# Reshaping a minibinder against ZraR

The surface this binder covers on ZraR, a transcriptional regulatory protein from Rosistilla, consists mainly of one helix, the start of a second and the loops leading into them. It mixes small and hydrophobic side chains with polar and charged ones. The binder is a helical miniprotein of 93 residues.

Target sequence, possibly a single domain of the protein: MSHITHRHRGSATVLVVDPRPVSLTALAAVIDSQGYECYCARNAKAACKAVEQRPIDMILWDVADDAAAAIDQIHALRELHPEPLADVPVILIAESCWAGLETRLDPISPARCLFKPLDPNTLIDLIQQSLWVPHVIRGHHLNVKKPLQPGWVKL

Starting binder: MVSKEMIELAERLIKVLRKYARKLAEVKRGKIKYEDVEEDYEEMLDLMRKIFKKYPKELGPVAKYLLRFAYSDDLAKFAEKFAEILEEFLKKQ

Here is the predicted structure of the unmutated complex.
């Protein structure tokens, strides 16, 4: 009888919210290739459905043409699902023209921004760091393969 | 050493991507509506999700390369580029 592997029974679950089919497809491919469970949503309504169907460990949210709307929608999503989502980290994906966006994230903390054009290694690293930030680790047992050294602070 | 299943799925994905690119060209010409290609998009996404999730070691570099083209708003060009990248990957196998 061959060996049966029993590790990684639940990988971390990433919800990607992006109205653009091209970038949504590429993001899903990157996330899938890293061994995460990935759910895709093209709008806030679909994101709400995804959250109702299973636990979400982090969210990537492309702000598209309206960063204020994205912040409002994320805030509303957390209010509808406060217990699981209050501490779920969010990475906003934005055009560089939104450079001041990080100063506006307090209403949806914990949250970070990543600016286009995206470097795939930077994206992967930020996802890993977000899954291992202390507030996520203390509040949830995440099933990730390799924890990064926790030594950075939010800037 | 690439499995036969991965090659078969990647070849199928190439066909789906090129079909999707052709339909997107028809949308651009006004022959059909964008809503008329949603089923083709969903088929592409489902197949891609299966293959990249099942073969992450082999296809992770492909996924990373794809991200560099993700923020062009020309979806047809992206679908054709994706098909080209997969073909080149398969030639090396």
């Amino acid at each position: 009888m061959s060996h049966i592997t029993h590790r990684h029974r639940g990988s971390a679950t990433v919800l990607v919210v992006d109205p653009r089919p091209v970038s949504l497809t590429a993001l899903a491919a990157v996330i899938d290739s890293q061994g995460y469970e990935c759910y895709c949503a093209r709008n806030a309504k679909a994101a709400c459905k995804a959250v109702e169907q299973r636990p979400i460990d982090m969210i990537l949210w492309d702000v598209a043409d309206d960063a204020a709307a994205a912040i409002d929608q994320i805030h509303a999503l957390r209010e509808l699902h406060p217990e699981p989502l209050a501490d779920v980290p969010v990475i906003l994906i934005a055009e560089s023209c939104w450079a001041g966006l990080e100063t506006r994230l307090d209403p949806i903390s914990p949250a970070r921004c990543l600016f286009k054009p995206l470097d795939p290694n930077t994206l992967i690293d930020l996802i890993q760091q977000s899954l291992w930030v202390p507030h996520v680790i203390r509040g949830h047992h995440l099933n990730v393969k390799k924890p990064l050294q926790p030594g950075w602070v939010k800037l | 050493m690439v499995s036969k299943e991965m090659i078969e799925l990647a070849e199928r994905l190439i066909k789906v991507l090129r079909k999707y690119a052709r339909k997107l060209a028809e949308v651009k010409r006004g022959k059909i509506k964008y809503e008329d290609v949603e089923e083709d998009y969903e088929e592409m996404l489902d197949l891609m999700r299966k293959i990249f999730k099942k073969y992450p070691k082999e296809l992770g570099p492909v996924a990373k390369y794809l991200l560099r083209f993700a923020y062009s708003d020309d979806l047809a060009k992206f679908a054709e580029k994706f098909a080209e990248i997969l073909e080149e990957f398969l030639k090396k196998q």

Every structure and binding outcome here is computed, and none is measured.

At the start, binder helix 2 runs along the target from Pro21 to Asp32, with binder Arg49 forming a salt bridge to the latter. Helix 3 and the following loop reach the target's Ser23, Val30, Leu118 and Pro120, while helix 4 meets target Val22. Each mutant swaps one or two binder residues and is compared with the parent sequence, meaning the best design so far.

## 1. Phenylalanine 52 to lysine

This mutant underperforms the parent sequence by a wide margin in silico. The ring in helix 2 rests on target Ala29. Lysine still reaches that residue, and adds contact with target Ala28 and a salt bridge to target Asp32. However, the binder shifts, and its Tyr41 loses a hydrogen bond to target Thr25. The new charge pair apparently cannot replace the ring's fit.

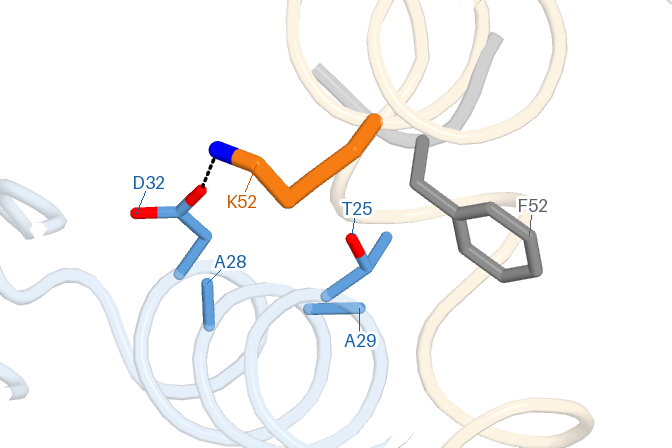
Phenylalanine 52 to lysine near target Thr25, Ala28, Ala29 and Asp32, with the old binder overlaid on the new pose (old side chain gray, new orange, target residues blue). Here and below, any dashes link polar atoms that lie close in one sampled model; the text follows the consensus of the predictions, so the two can differ.

## 2. Alanine 70 to lysine

In silico, the swap leaves performance about level. Ala70, in helix 3, lies against target Ser23 and shares a backbone hydrogen bond with it, whereas lysine finds no lasting partner. The binder repositions, with its Leu45 gaining the target's Pro21 and Val22, which may offset the losses. The parent sequence stays.

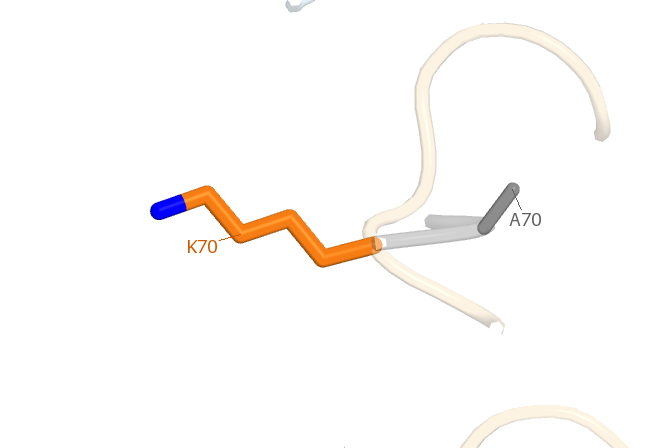
Alanine 70 to lysine, with the old binder overlaid on the new pose and no target residue near enough to draw.

## 3. Tyrosine 41 to asparagine, leucine 67 to lysine

Together these swaps underperform severely in silico, and the binder cannot be placed reliably. In the parent sequence, Tyr41 of helix 2 covers target Pro21 and hydrogen-bonds to target Thr25. Leu67 of helix 3 sits among the target's Ala26, Leu27, Val30, Leu118 and Pro120. Losing the ring or putting a charge in that hydrophobic pocket could each be responsible.

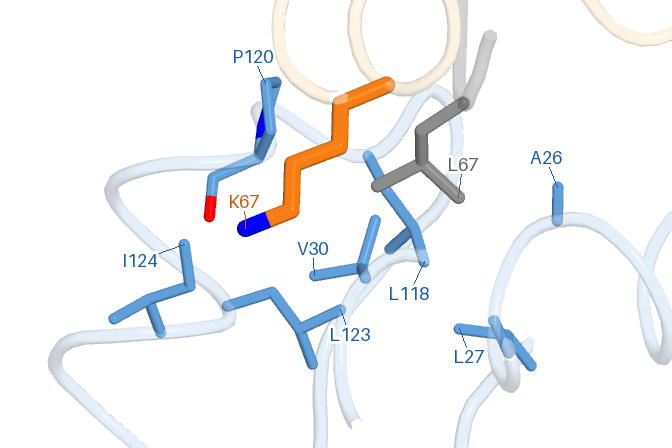
Leucine 67 to lysine, overlaid on the earlier pose near target Ala26, Leu27, Val30, Leu118 and Pro120.

## 4. Phenylalanine 52 to aspartate

The mutant heavily underperforms in silico and yields no dependable model of the complex. Aspartate removes the ring from target Ala29 and would bring a negative charge near target Asp32. Since lysine also fares badly here, the missing ring is a likelier common cause than repulsion.

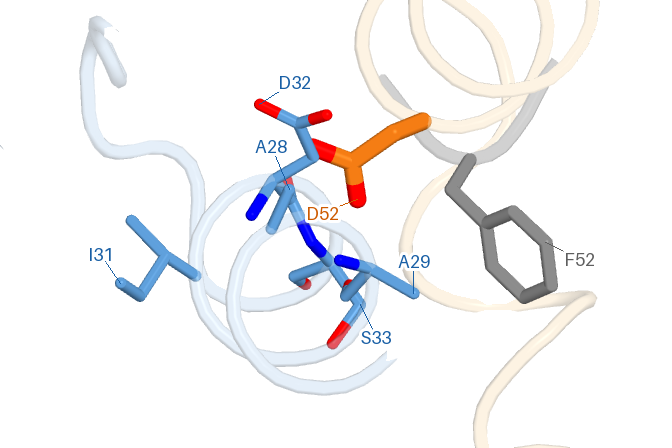
Phenylalanine 52 to aspartate, overlaid on the earlier pose near target Ala28, Ala29, Asp32 and Ser33.

## 5. Tyrosine 41 to tryptophan, alanine 70 to asparagine

The pair underperforms the parent sequence in silico. Tryptophan spreads over the target's Pro21, Leu24, Thr25 and Arg42, but lacks tyrosine's hydrogen bond to Thr25. Asparagine lets go of target Ser23, and binder Tyr71 loses target Leu118. Lysine at 70 gives up Ser23 without a clear penalty, so that loss alone is an unconvincing explanation.

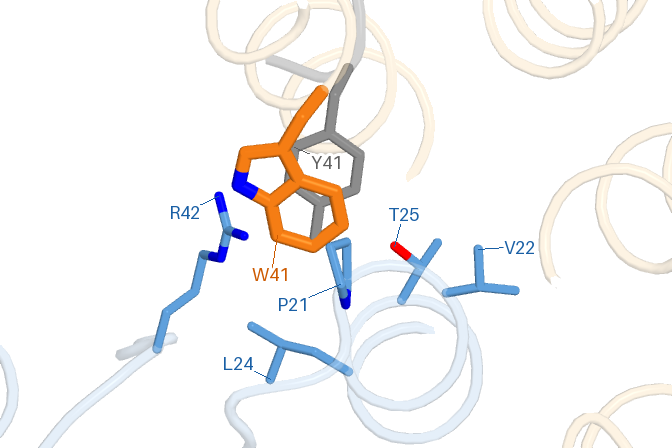
Tyrosine 41 to tryptophan beside target Pro21, Val22, Leu24, Thr25 and Arg42.

## 6. Alanine 70 to isoleucine, leucine 75 to alanine

Here the mutant underperforms in silico. Isoleucine trades target Ser23 for the target's Ala26, Leu27 and Lys116, while binder Leu67 loses Ala26. In helix 4, Leu75 covers the target's Pro21 and Val22, but alanine only grazes the valine. Crowding near Leu67 and thinner hydrophobic cover are both plausible costs.

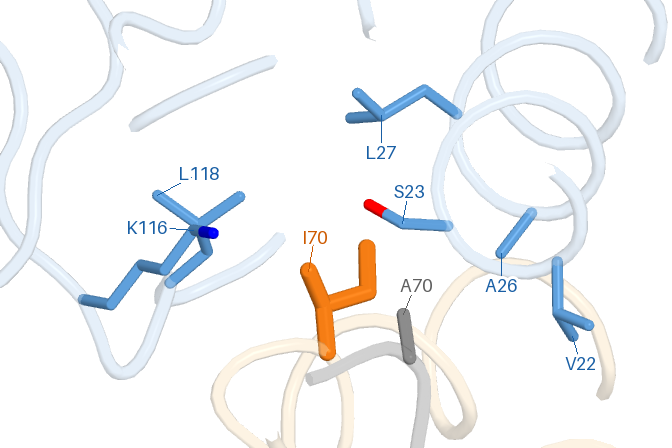
Alanine 70 to isoleucine among target Ser23, Ala26, Leu27, Lys116 and Leu118.

## 7. Lysine 53 to histidine, alanine 63 to glutamate

In silico, this combination underperforms the parent sequence. Lys53 of helix 2 touches target Asp32 and pairs with target Glu37; histidine loses the salt bridge and hardly reaches the aspartate. Ala63 of helix 3 fits against the target's Ala29 and Val30, whereas glutamate hydrogen-bonds to target Ser33 instead. The binder shifts, perhaps because a carboxylate suits that nonpolar spot poorly, though either swap could be at fault.

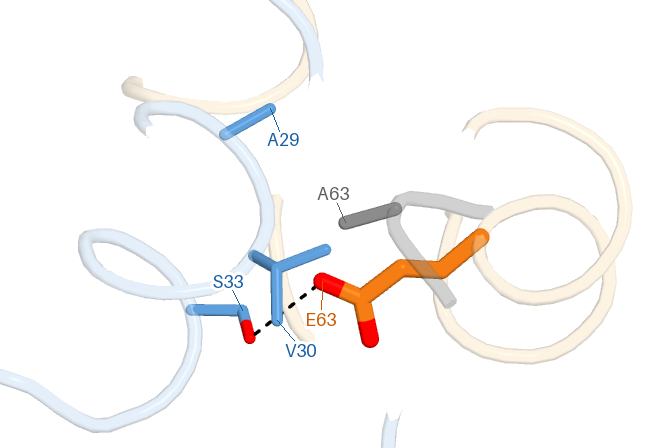
Alanine 63 to glutamate beside target Ala29, Val30 and Ser33.

## 8. Leucine 66 to lysine, tyrosine 71 to phenylalanine

This mutant underperforms drastically in silico, with no trustworthy placement on the target. In the parent sequence, Leu66 of helix 3 only brushes target Ala26, and Tyr71 lies in a loop against the target's Ser23, Lys116 and Leu118. Lysine might disturb the binder's own packing, or the tyrosine hydroxyl might matter. The contacts do not settle it.

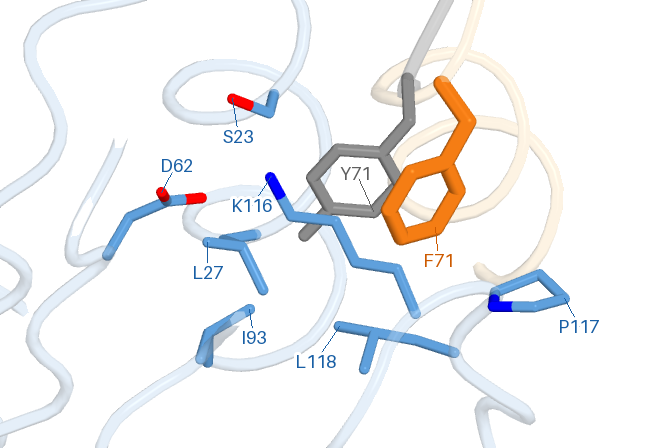
Tyrosine 71 to phenylalanine, overlaid on the earlier pose near target Ser23, Asp62, Lys116 and Leu118.

## 9. Tyrosine 41 to tryptophan, alanine 63 to leucine

The mutant roughly matches the parent sequence in silico. Tryptophan keeps target Pro21 and trades the bond to target Thr25 for contact with target Val22. Leucine keeps target Val30 and exchanges target Ala29 for target Pro120, while binder Lys64 loses its hydrogen bond to target Asn121. Larger hydrophobic groups seem tolerated in this combination, but neither is carried forward.

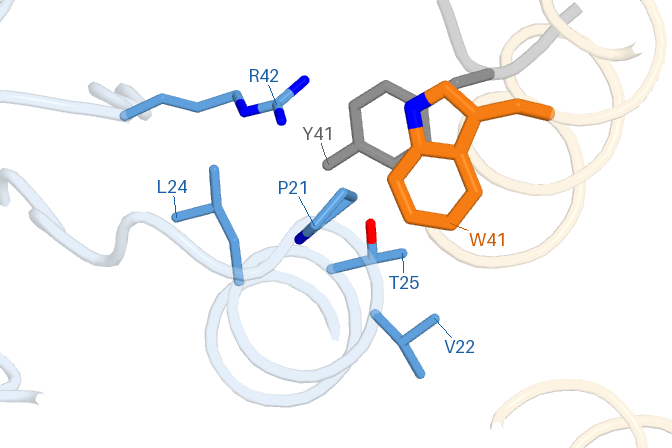
Tyrosine 41 to tryptophan near target Pro21, Val22, Leu24, Thr25 and Arg42.

## 10. Leucine 67 to lysine

On its own, this swap greatly underperforms in silico, and no credible complex emerges. Leucine fills the pocket between the target's Ala26, Leu27, Val30, Leu118 and Pro120, where a charged amine would probably lose water without finding a partner. This swap alone could account for the outcome of mutant 3.

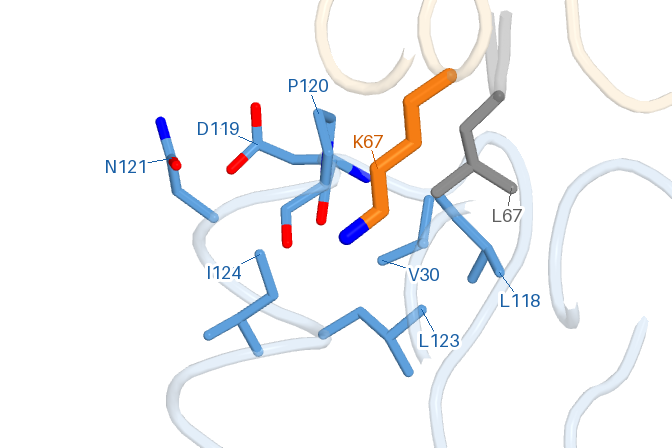
Leucine 67 to lysine, overlaid on the earlier pose near target Val30, Leu118, Pro120, Leu123 and Ile124.

## 11. Leucine 66 to phenylalanine, leucine 67 to glutamate

The double swap underperforms sharply in silico, leaving the binder's position uncertain. Position 66 has little contact with target Ala26 to lose, while glutamate replaces the leucine in the hydrophobic pocket. That pocket probably disfavors either charge, although a contribution from phenylalanine cannot be excluded.

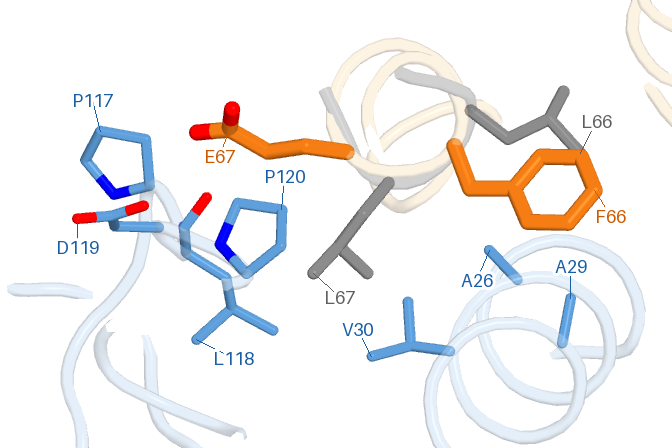
Leucine 67 to glutamate and leucine 66 to phenylalanine near target Ala26, Val30, Leu118 and Pro120.

## 12. Phenylalanine 52 to tryptophan, tyrosine 71 to phenylalanine

In silico, these aromatic swaps underperform by a large margin. Phe71 preserves tyrosine's contacts with the target's Ser23, Lys116 and Leu118, but Trp52 leaves target Ala29 for target Ser33. That suggests position 52 needs a particular ring size. Yet both mutants lacking the hydroxyl at 71 fare very poorly, so blame remains uncertain.

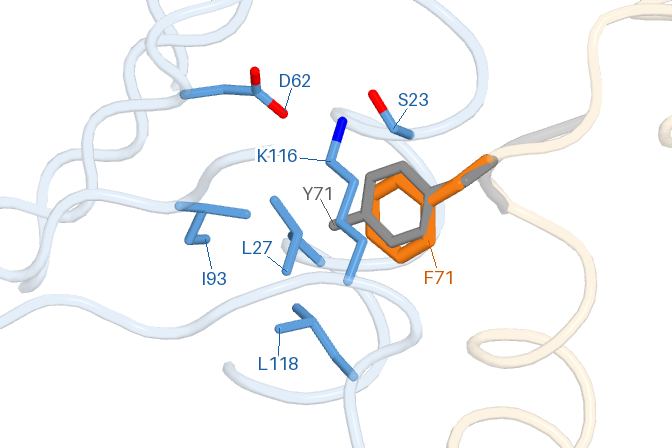
Tyrosine 71 to phenylalanine among target Ser23, Leu27, Asp62, Ile93, Lys116 and Leu118.

## 13. Glycine 60 to arginine

This mutant outperforms the parent sequence in silico. Glycine, early in helix 3, scarcely meets target Ser33. Arginine lies against that residue and hydrogen-bonds to its backbone, plausibly using a carbonyl left available at the end of the target helix. Binder Met44 and Leu45 also gain target Thr25, although binder Leu67 loses target Leu118. The mutant becomes the parent sequence.

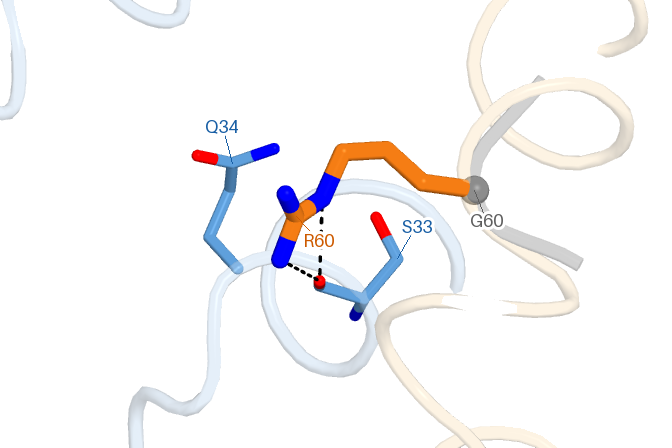
Glycine 60 to arginine beside target Ser33 and Gln34.

## 14. Leucine 9 to aspartate, leucine 45 to isoleucine

The pair outperforms the Arg60 parent sequence in silico. Position 9, in helix 1, has no persistent target contact before or after. In helix 2, Leu45 touches target Thr25, whereas isoleucine settles on the target's hydrophobic Pro21 and Val22. Binder Glu42 gains a salt bridge to target Arg42, while binder Tyr41 loses its hydrogen bonds to the target. Repacking around isoleucine may explain the gain, but neither swap is tested alone. Both join the parent sequence.

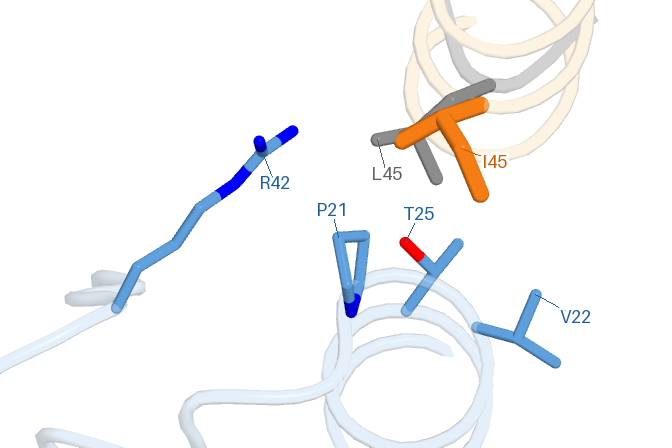
Leucine 45 to isoleucine near target Pro21, Val22, Thr25 and Arg42, with the old binder overlaid on the new pose.

## 15. Methionine 48 to leucine, leucine 66 to serine

Against the updated parent sequence, the mutant underperforms in silico. Met48 of helix 2 rests on target Thr25, and Leu66 now rests on target Ala26. Both shorter replacements only skim those partners, suggesting that at least one position needs its reach. Neither swap is kept.

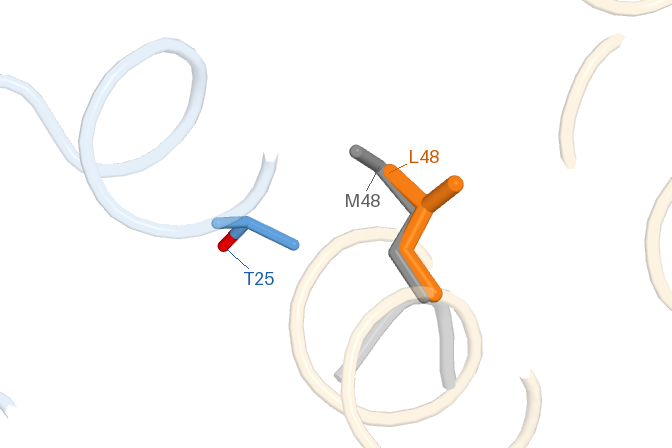
Methionine 48 to leucine beside target Thr25.

## The resulting design

The best design is mutant 14, which carries leucine 9 to aspartate, leucine 45 to isoleucine and glycine 60 to arginine. It outperforms the starting binder in silico, and its interface is predicted with confidence.

Final sequence: MVSKEMIEDAERLIKVLRKYARKLAEVKRGKIKYEDVEEDYEEMIDLMRKIFKKYPKELRPVAKYLLRFAYSDDLAKFAEKFAEILEEFLKKQ

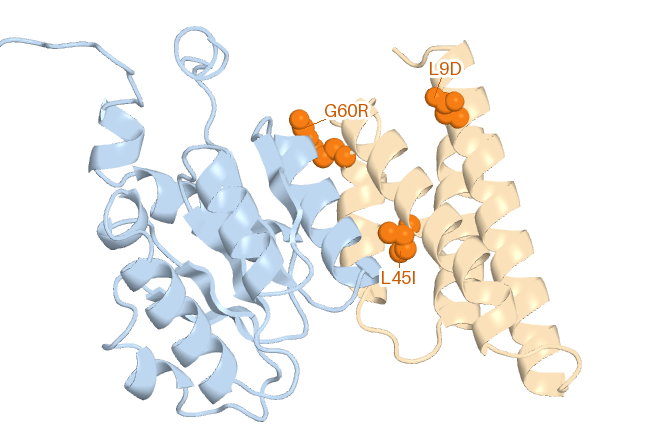
The final complex, with the target pale blue, the binder pale orange and side chains that differ from the start as orange spheres.

## What this target wants from a binder

The predictions favor hydrophobic cover along the target helix. The clearest requirements are binder Leu67, in the pocket around the target's Leu27, Val30 and Leu118, and binder Phe52, over target Ala29. With less direct evidence, they favor binder Tyr41 and Ile45 over the target's Pro21 and Val22, binder Met48 and Leu66 reaching the target's Thr25 and Ala26, a nonpolar residue at binder position 63, and tyrosine at 71.

Polar contacts are favored at the edges, above all binder Arg60 bonding to the backbone of target Ser33. The final model also pairs binder Arg49 with target Asp32, binder Glu42 with target Arg42, and binder Lys64 with target Asn121, though none of these is tested directly.

The predictions argue against charge at binder positions 52 and 67 and, more tentatively, against tryptophan at 52 or shortening the hydrophobic side chains that reach the target. A new salt bridge or hydrogen bond is not expected to help if it comes at the cost of that nonpolar fit.